A binder to a helical protein surface has to cover exposed nonpolar side chains while compensating the polar and charged groups between them for the water they lose. The target here, a transcription regulator PadR C-terminal domain-containing protein from Nostocales, posed this problem with a site where leucines lay among glutamines, asparagines and glutamates.

Target sequence: MVPKKIILAELENHQKAHQKKLSTYHNLEQRYFQNPQELPESGKFQYLTLLNGISYETHWLAWCNQVMELLNQRIEK

Starting antibody Fv: VH: QITLKESGPTLVKPTQTLTLTCTVSGFSLKYYDVNWIRQPPGKALEWLGVINWFDYKQYNAAFMSRLTITKDNSKNQVVLTMNNMDPVDTATYYCARGKLYSPRSLADYWGQGTLVTVSS VL: DIQMTQSPSSLSASVGDRVTITCKASQDILNQLAWYQQKPGKAPKLLIYDASTRFTGVPDRFSGSGYGTDFTFTISSLQPEDIATYFCQQLLYPNLTFGQGTKLEIK

Predicted structure:
Amino acid sequence: MVPKKIILAELENHQKAHQKKLSTYHNLEQRYFQNPQELPESGKFQYLTLLNGISYETHWLAWCNQVMELLNQRIEK
Amino acid sequence: QITLKESGPTLVKPTQTLTLTCTVSGFSLKYYDVNWIRQPPGKALEWLGVINWFDYKQYNAAFMSRLTITKDNSKNQVVLTMNNMDPVDTATYYCARGKLYSPRSLADYWGQGTLVTVSS
Amino acid sequence: DIQMTQSPSSLSASVGDRVTITCKASQDILNQLAWYQQKPGKAPKLLIYDASTRFTGVPDRFSGSGYGTDFTFTISSLQPEDIATYFCQQLLYPNLTFGQGTKLEIK
């Protein structure tokens, strides 16, 4: 059985890694994909790949936020 | 009992800087985004930008050069700063809680809005 | 920016009528579309996200459908309190564009 403190620390480490990855993806989008409709076909496929990555990291972080919010509310009782 | 409330000046002169504060209650800025959206009179809503829970900011490209969004989690406040105001920027300004839904921040709960008039 | 075009721009209907509003995206946005209700003098309220998922507390008479570029919002049986302007919003591409709105009135 893993103590709650260790579970929370592991979740926080994973959260930070995904936050960094999402920030990197948003920076790439801002720098290279401001006008995606004007890209050549290979650039449009690259953008779809980036959007999939943004969606994956966003979904993971949304779930993690729900868990962390719940656990921290219970701890503060 | 999630609430957001916009506050700041209601009249700004052209070229001046607008500063609006969004005060939130019923949720923590540590776990949620805050979006800024405006609505010119009789016109469509315009998304201005977002600050997410880990302090990453995204701005609408049309406003990026004159927008800054900041926050203070301990004060439950998010601040919009918009430089070089013009009469066309007259609008009701809203802040809205963002829930992360793939791939963007979804504005689920909105403040009541504050009308900002830009005129001489 | 992606353009979001709503039809019709205004609409009159009777209580009990089925009301349909459409939203067309200038390019494929998958299912990344939300619908909002805005009553006069009030802030928008989220009704539908992911094209068809009702937000918490939204009555069953409100529904959405569509994928790609063509989206539909439906009120199955219009109620007096449904007088509002309805907006769509795309959530796939940056700038998170809103439609121009559809004003709904009771005749």

All structures and effects described here were computed, not measured, with each effect resting on how a model rated the predicted interface. Heavy and light chain residues carry the prefixes H: and L:, target residues have none, and numbering is sequential along each chain. Each variant was compared with the parent sequence, the best design up to that point, and its mutations were carried forward only where stated.

## Variant 1

Q to L at position H:58 left predicted binding essentially unchanged. In CDR-H2, the glutamine had rested against H26, which the leucine only grazed, and H:Y32 lost its packing against E69. The amide appeared dispensable, but the parent sequence was retained.

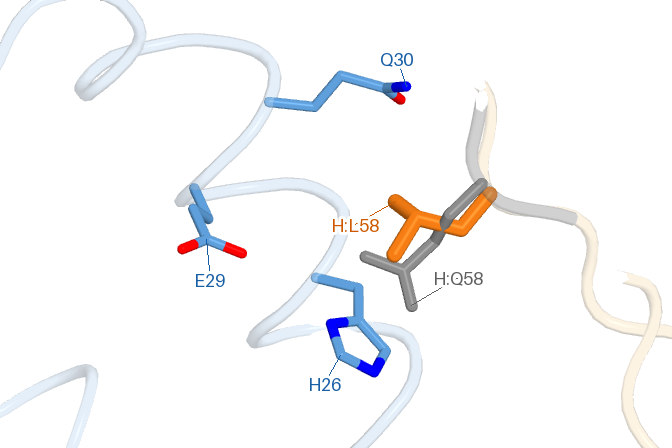
Q to L at position H:58, with the old side chain in gray, the new one in orange, and target residues H26, E29 and Q30 in blue. In every panel, a dashed line is a polar contact in that particular model; some don't hold up in repeat predictions, and the text doesn't count them.

## Variant 2

With W to F at position H:53, predicted affinity was higher. The smaller CDR-H2 ring kept the tryptophan's contacts with L61 and N65 and added Q15 and Q19, which suggested a better fit between these helical segments. This variant became the parent sequence.

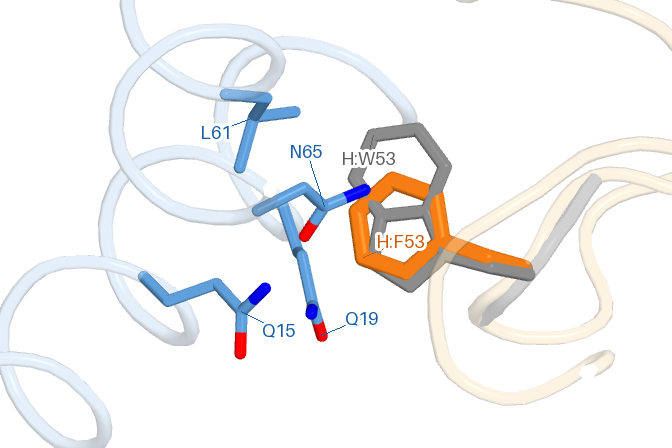
W to F at position H:53, beside Q15, Q19, L61 and N65.

## Variant 3

Combining Y to T at position H:56, S to V at H:102 and R to H at H:104 made predicted binding far weaker. In the parent sequence, H:Y56 lay along S23 and H26 and hydrogen-bonded to N27, H:S102 hydrogen-bonded to S55, and H:R104 formed a salt bridge with E29. The replacements were poorly equipped to preserve those bonds, but the model found no reliable pose in which to examine them.

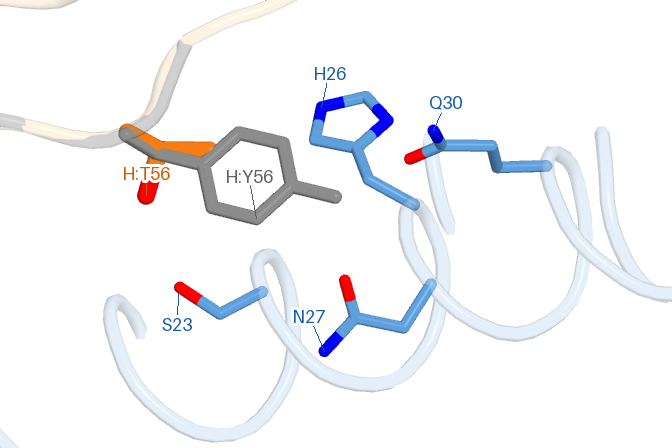
Y to T at position H:56, overlaid on the parent pose near S23, H26, N27 and Q30.

## Variant 4

A variant with L to A at position H:100, S to A at H:102 and R to A at H:104 scored far below the parent sequence. Its placement was uncertain. The alanines deprived CDR-H3 of the leucine that covered T58, L61 and A62, the hydroxyl that met S55 and the charge that paired with E29, and these losses could not be weighed separately.

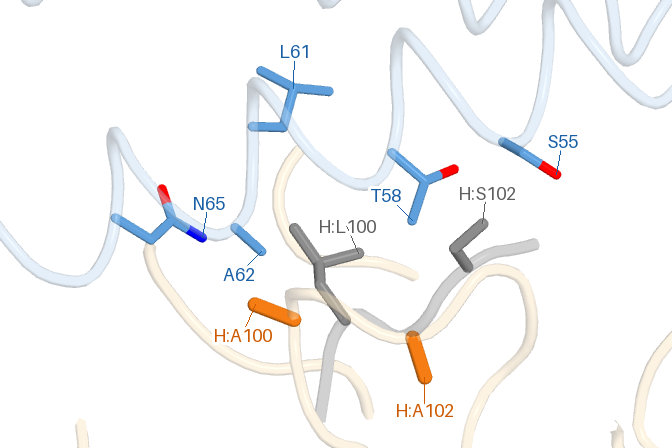
S to A at position H:102 and L to A at H:100, overlaid on the parent pose near S55, T58, L61 and A62.

## Variant 5

Y to H at position H:32, Y to L at H:101 and Q to D at L:27 made the antibody far less likely to bind, by the model. H:Y32 had hydrogen-bonded to E69, H:Y101 had brushed T58, and L:Q27 had leaned on Q37. Losing the bond to E69 might have contributed, but without a dependable structure the cause remained open.

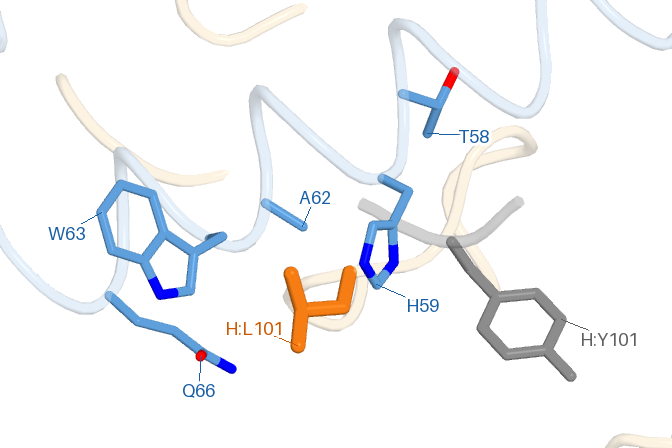
Y to L at position H:101, overlaid on the parent pose near T58, H59, A62 and W63.

## Variant 6

After Y to A at position H:31, R to N at H:104 and Y to M at L:93, predicted affinity was much lower. H:Y31 had spanned N65, M68 and E69 and hydrogen-bonded to N72, while L:Y93 had sat against P36 and Y47. Both rings disappeared along with the charge facing E29, and the model could not place the antibody with confidence.

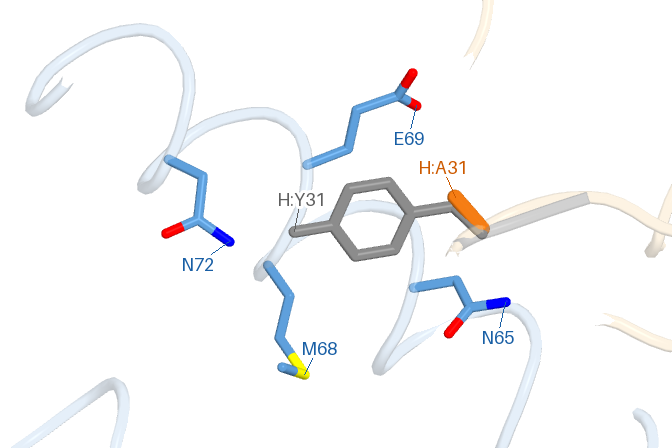
Y to A at position H:31, overlaid on the parent pose near N65, M68, E69 and N72.

## Variant 7

Q to D at position H:58 greatly reduced predicted binding. The glutamine had packed against H26, whereas the aspartate gave no trustworthy complex. Since leucine had been tolerated here, the likelier problem was the new negative charge, which might have been repelled by nearby E29 or been costly to remove from water.

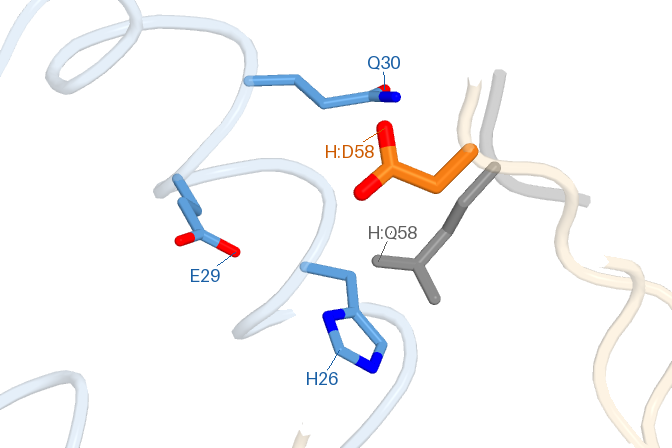
Q to D at position H:58, beside H26, E29 and Q30.

## Variant 8

With R to S at position H:104, predicted binding was far weaker. Serine was short and uncharged, so it could not replace the salt bridge to E29, and no convincing pose emerged. This single mutation pointed to the ion pair as an anchor, whose loss could have been sufficient to explain variants 3, 4 and 6.

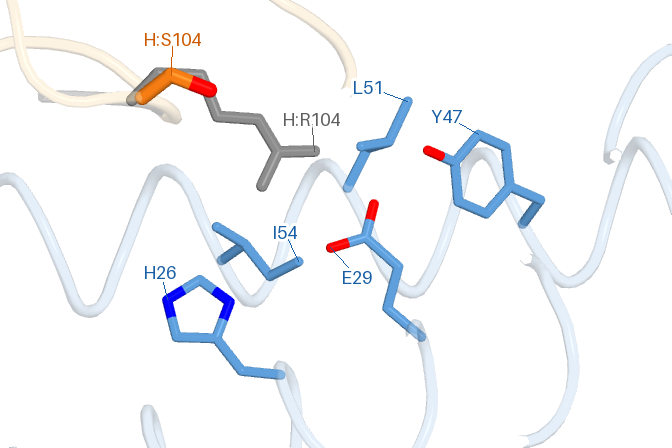
R to S at position H:104, overlaid on the parent pose near H26, E29, Y47 and L51.

## Variant 9

P to Y at position H:103 improved predicted binding. Proline had met only S55, while tyrosine also reached L51, and burial of that nonpolar surface was a plausible source of the gain. Elsewhere, L:Q27 gained a hydrogen bond to Q37, although H:S102 lost its bond to S55, H:F53 drew away from Q19, and H:L100 left A62. The tyrosine joined H:F53 in the parent sequence.

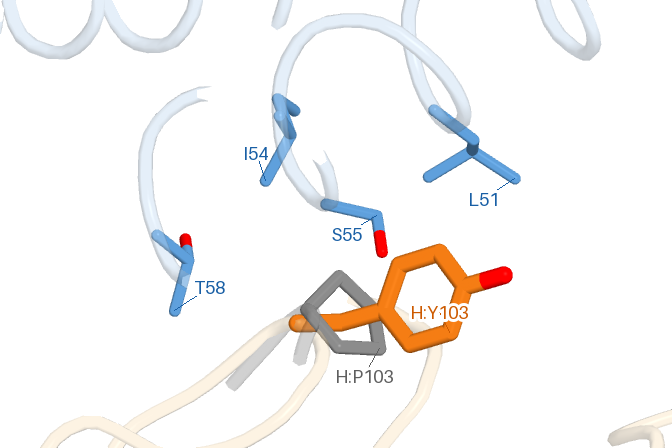
P to Y at position H:103, beside L51, I54, S55 and T58.

## Variant 10

Together, F to Y at position H:53, L to N at H:100 and Y to P at H:103 gave much lower predicted affinity. Positions H:53 and H:100 both lost contact with L61, as did the unmutated H:F54, and the proline fell short of L51. H:S102 gained hydrogen bonds to S55, but these apparently could not make up for poorer coverage of the target's leucines.

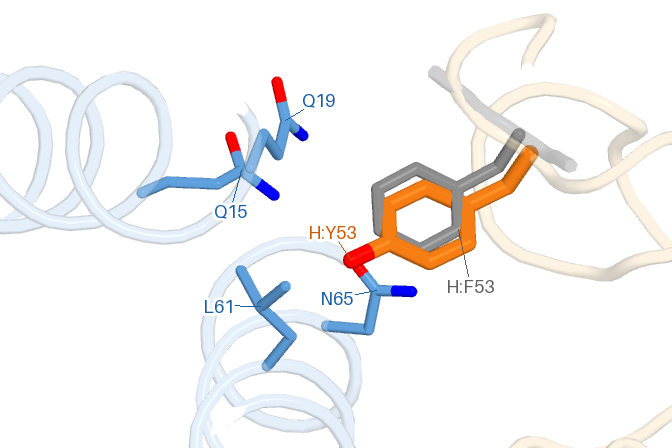
F to Y at position H:53, beside Q15, Q19, L61 and N65.

## Variant 11

The variant carrying Y to G at position H:101 scored about level with the parent sequence and was not adopted. Either residue only skimmed T58, so the ring seemed to contribute little. Its neighbors adjusted, with H:L100 reaching A62 and the H:S102 backbone hydrogen-bonding to S55.

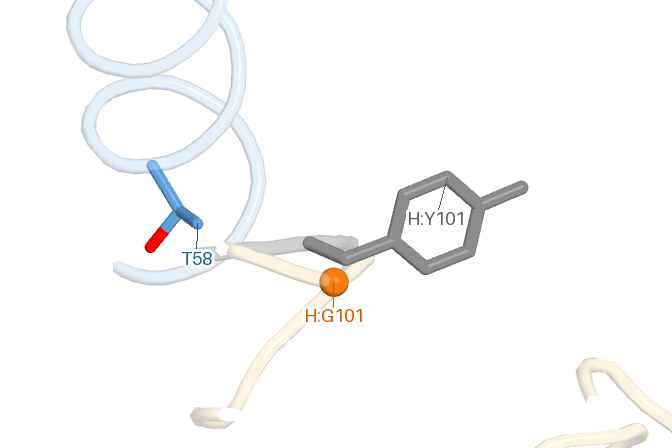
Y to G at position H:101, beside T58.

## Variant 12

With F to Y at position H:54, S to N at H:102 and Y to P at H:103, predicted binding was about the same. In a shifted pose, H:Y54 kept L22 and L61 and exchanged contact with Q19 for a hydrogen bond to H26. H:N102 made only marginal contact with S55, and H:Y31 moved from M68 and N72 toward Q66. The proline now lay against L51 and I54, which might explain why it was tolerated in this combination.

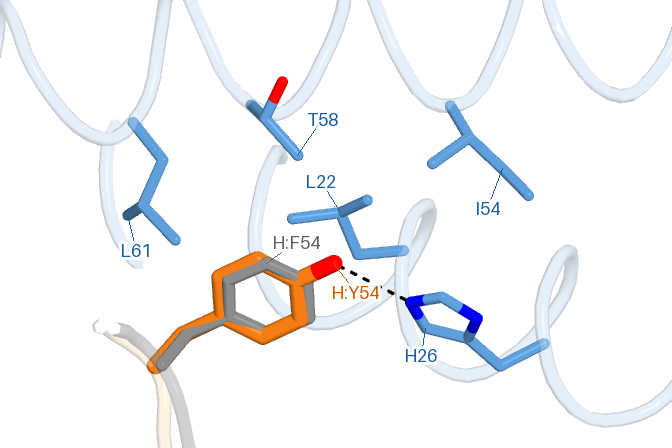
F to Y at position H:54 near L22, H26 and L61, with the parent overlaid on the new pose.

## Variant 13

Y to R at position H:32, F to Y at H:53 and Q to L at H:58 weakened predicted binding. The arginine formed a salt bridge with E69, and the leucine maintained contact with H26. As in variant 10, however, H:Y53 lost Q15 and L61, and this time H:F54 lost L22. The added hydroxyl at H:53 was therefore a suspect, although it was never tested alone.

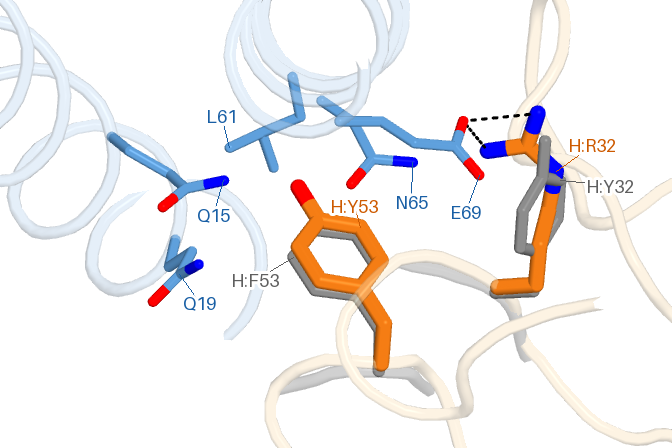
F to Y at position H:53 and Y to R at H:32, beside Q15, L61, N65 and E69.

## Variant 14

Mutating Y to F at position H:31, Y to L at H:32 and F to N at H:54 left predicted affinity little changed. H:F31 lacked the tyrosine's hydrogen bonds to N65 and N72, H:L32 lost hold of E69, and H:N54 retained only L61. The antibody shifted, bringing H:F53 onto T58 and A62 and letting H:Q58 hydrogen-bond to E29. These new contacts might have offset the losses.

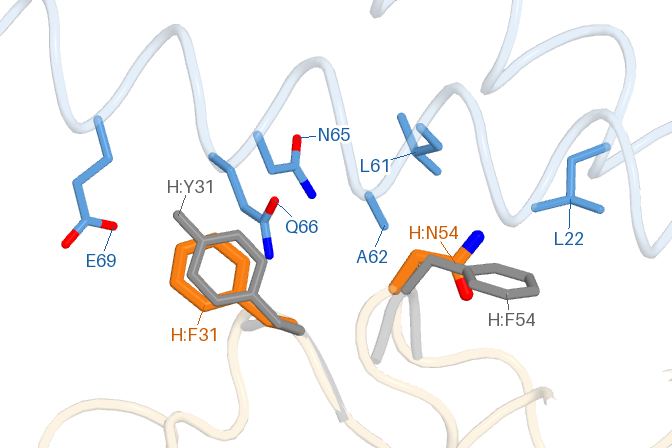
Y to F at position H:31 and F to N at H:54 near L22, L61, N65 and E69, with the parent overlaid on the new pose.

## Variant 15

The combination of Q to L at position H:58, Y to P at H:103 and P to R at L:94 scored below the parent sequence. The leucine met Q30 in place of H26, and the arginine lay against E29 and Q30 without forming a salt bridge. H:P103 lost L51 and L:Q27 lost its hydrogen bond to Q37, so reversal of the gains in variant 9 offered a possible explanation.

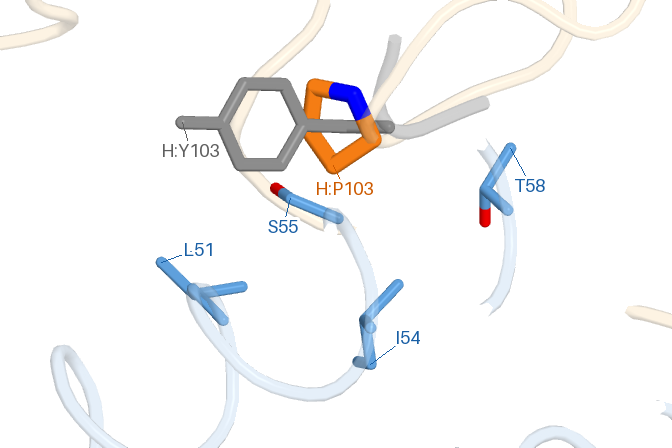
Y to P at position H:103, beside L51, I54, S55 and T58.

## Variant 16

Q to S at position L:27 made no appreciable difference to predicted binding. The shorter CDR-L1 side chain still touched Q37 but no longer hydrogen-bonded to it. That bond was probably worth little, as is common where water can substitute, which favored L51 coverage as the explanation for variant 9.

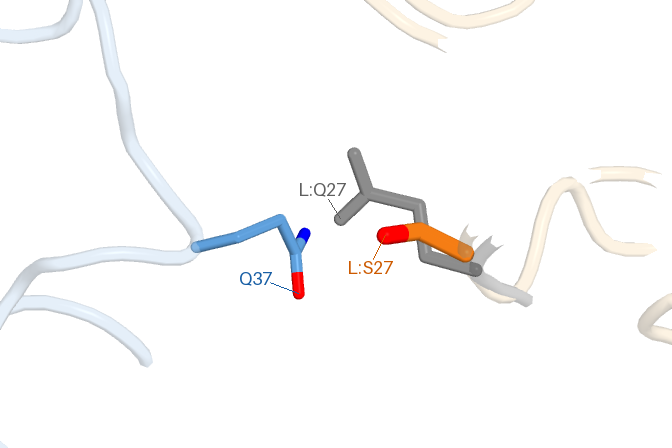
Q to S at position L:27, beside Q37.

## Variant 17

With N to L at position H:52, Y to G at H:101 and L to F at L:30, predicted binding was stronger. H:N52 and L:L30 had made no consistent contact with the target, whereas H:L52 lightly touched H26 and L:F30 grazed L48. Hydrogen bonds also appeared between H:Q58 and H26 and between the H:S102 backbone and S55. Glycine alone had been neutral, and these modest contacts did not establish which mutations mattered. All three were kept.

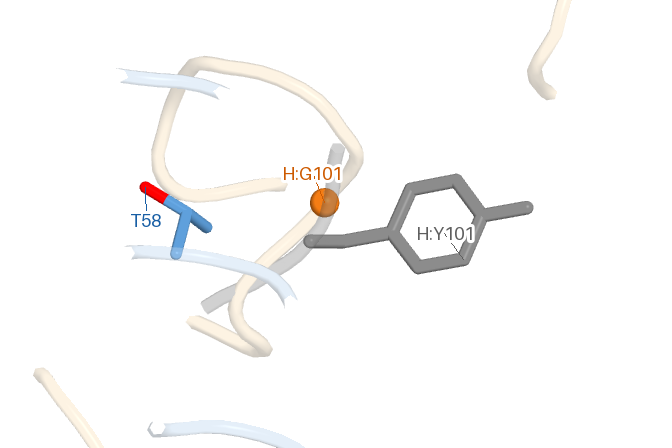
Y to G at position H:101, next to T58.

## The final design

Variant 17 was the best design overall, with far higher predicted affinity than the starting antibody and a confidently modelled interface. It differed from the start by carrying H:L52, H:F53, H:G101, H:Y103 and L:F30.

Final sequence: VH: QITLKESGPTLVKPTQTLTLTCTVSGFSLKYYDVNWIRQPPGKALEWLGVILFFDYKQYNAAFMSRLTITKDNSKNQVVLTMNNMDPVDTATYYCARGKLGSYRSLADYWGQGTLVTVSS VL: DIQMTQSPSSLSASVGDRVTITCKASQDIFNQLAWYQQKPGKAPKLLIYDASTRFTGVPDRFSGSGYGTDFTFTISSLQPEDIATYFCQQLLYPNLTFGQGTKLEIK

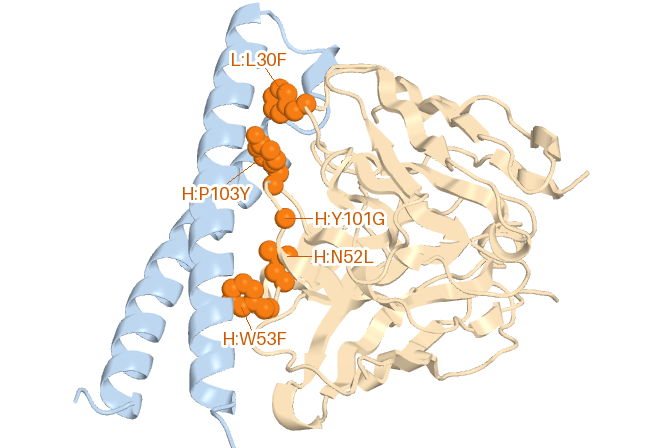
The final complex, with the target in pale blue, the binder in pale orange, and side chains that differ from the start as orange spheres.

The predictions favored a binder that paired with E29 and covered the target's leucines. Single mutations supported arginine at H:104 for the salt bridge, phenylalanine at H:53 against Q15, L61 and N65, and tyrosine at H:103 over L51. Leucine at H:100 beside L61 and the tyrosines at H:56 and L:93 also carried contacts, although they were only ever replaced alongside other residues. H:101 and L:27 accepted smaller side chains, and H:31, H:32 and H:54 tolerated some changes when the pose shifted.

The model most clearly disfavored aspartate at H:58, where neutral glutamine or leucine served, and removal of the arginine at H:104. On the less direct evidence of combined mutations, it also disfavored more polar side chains at H:53 and H:100 that gave up contact with L61.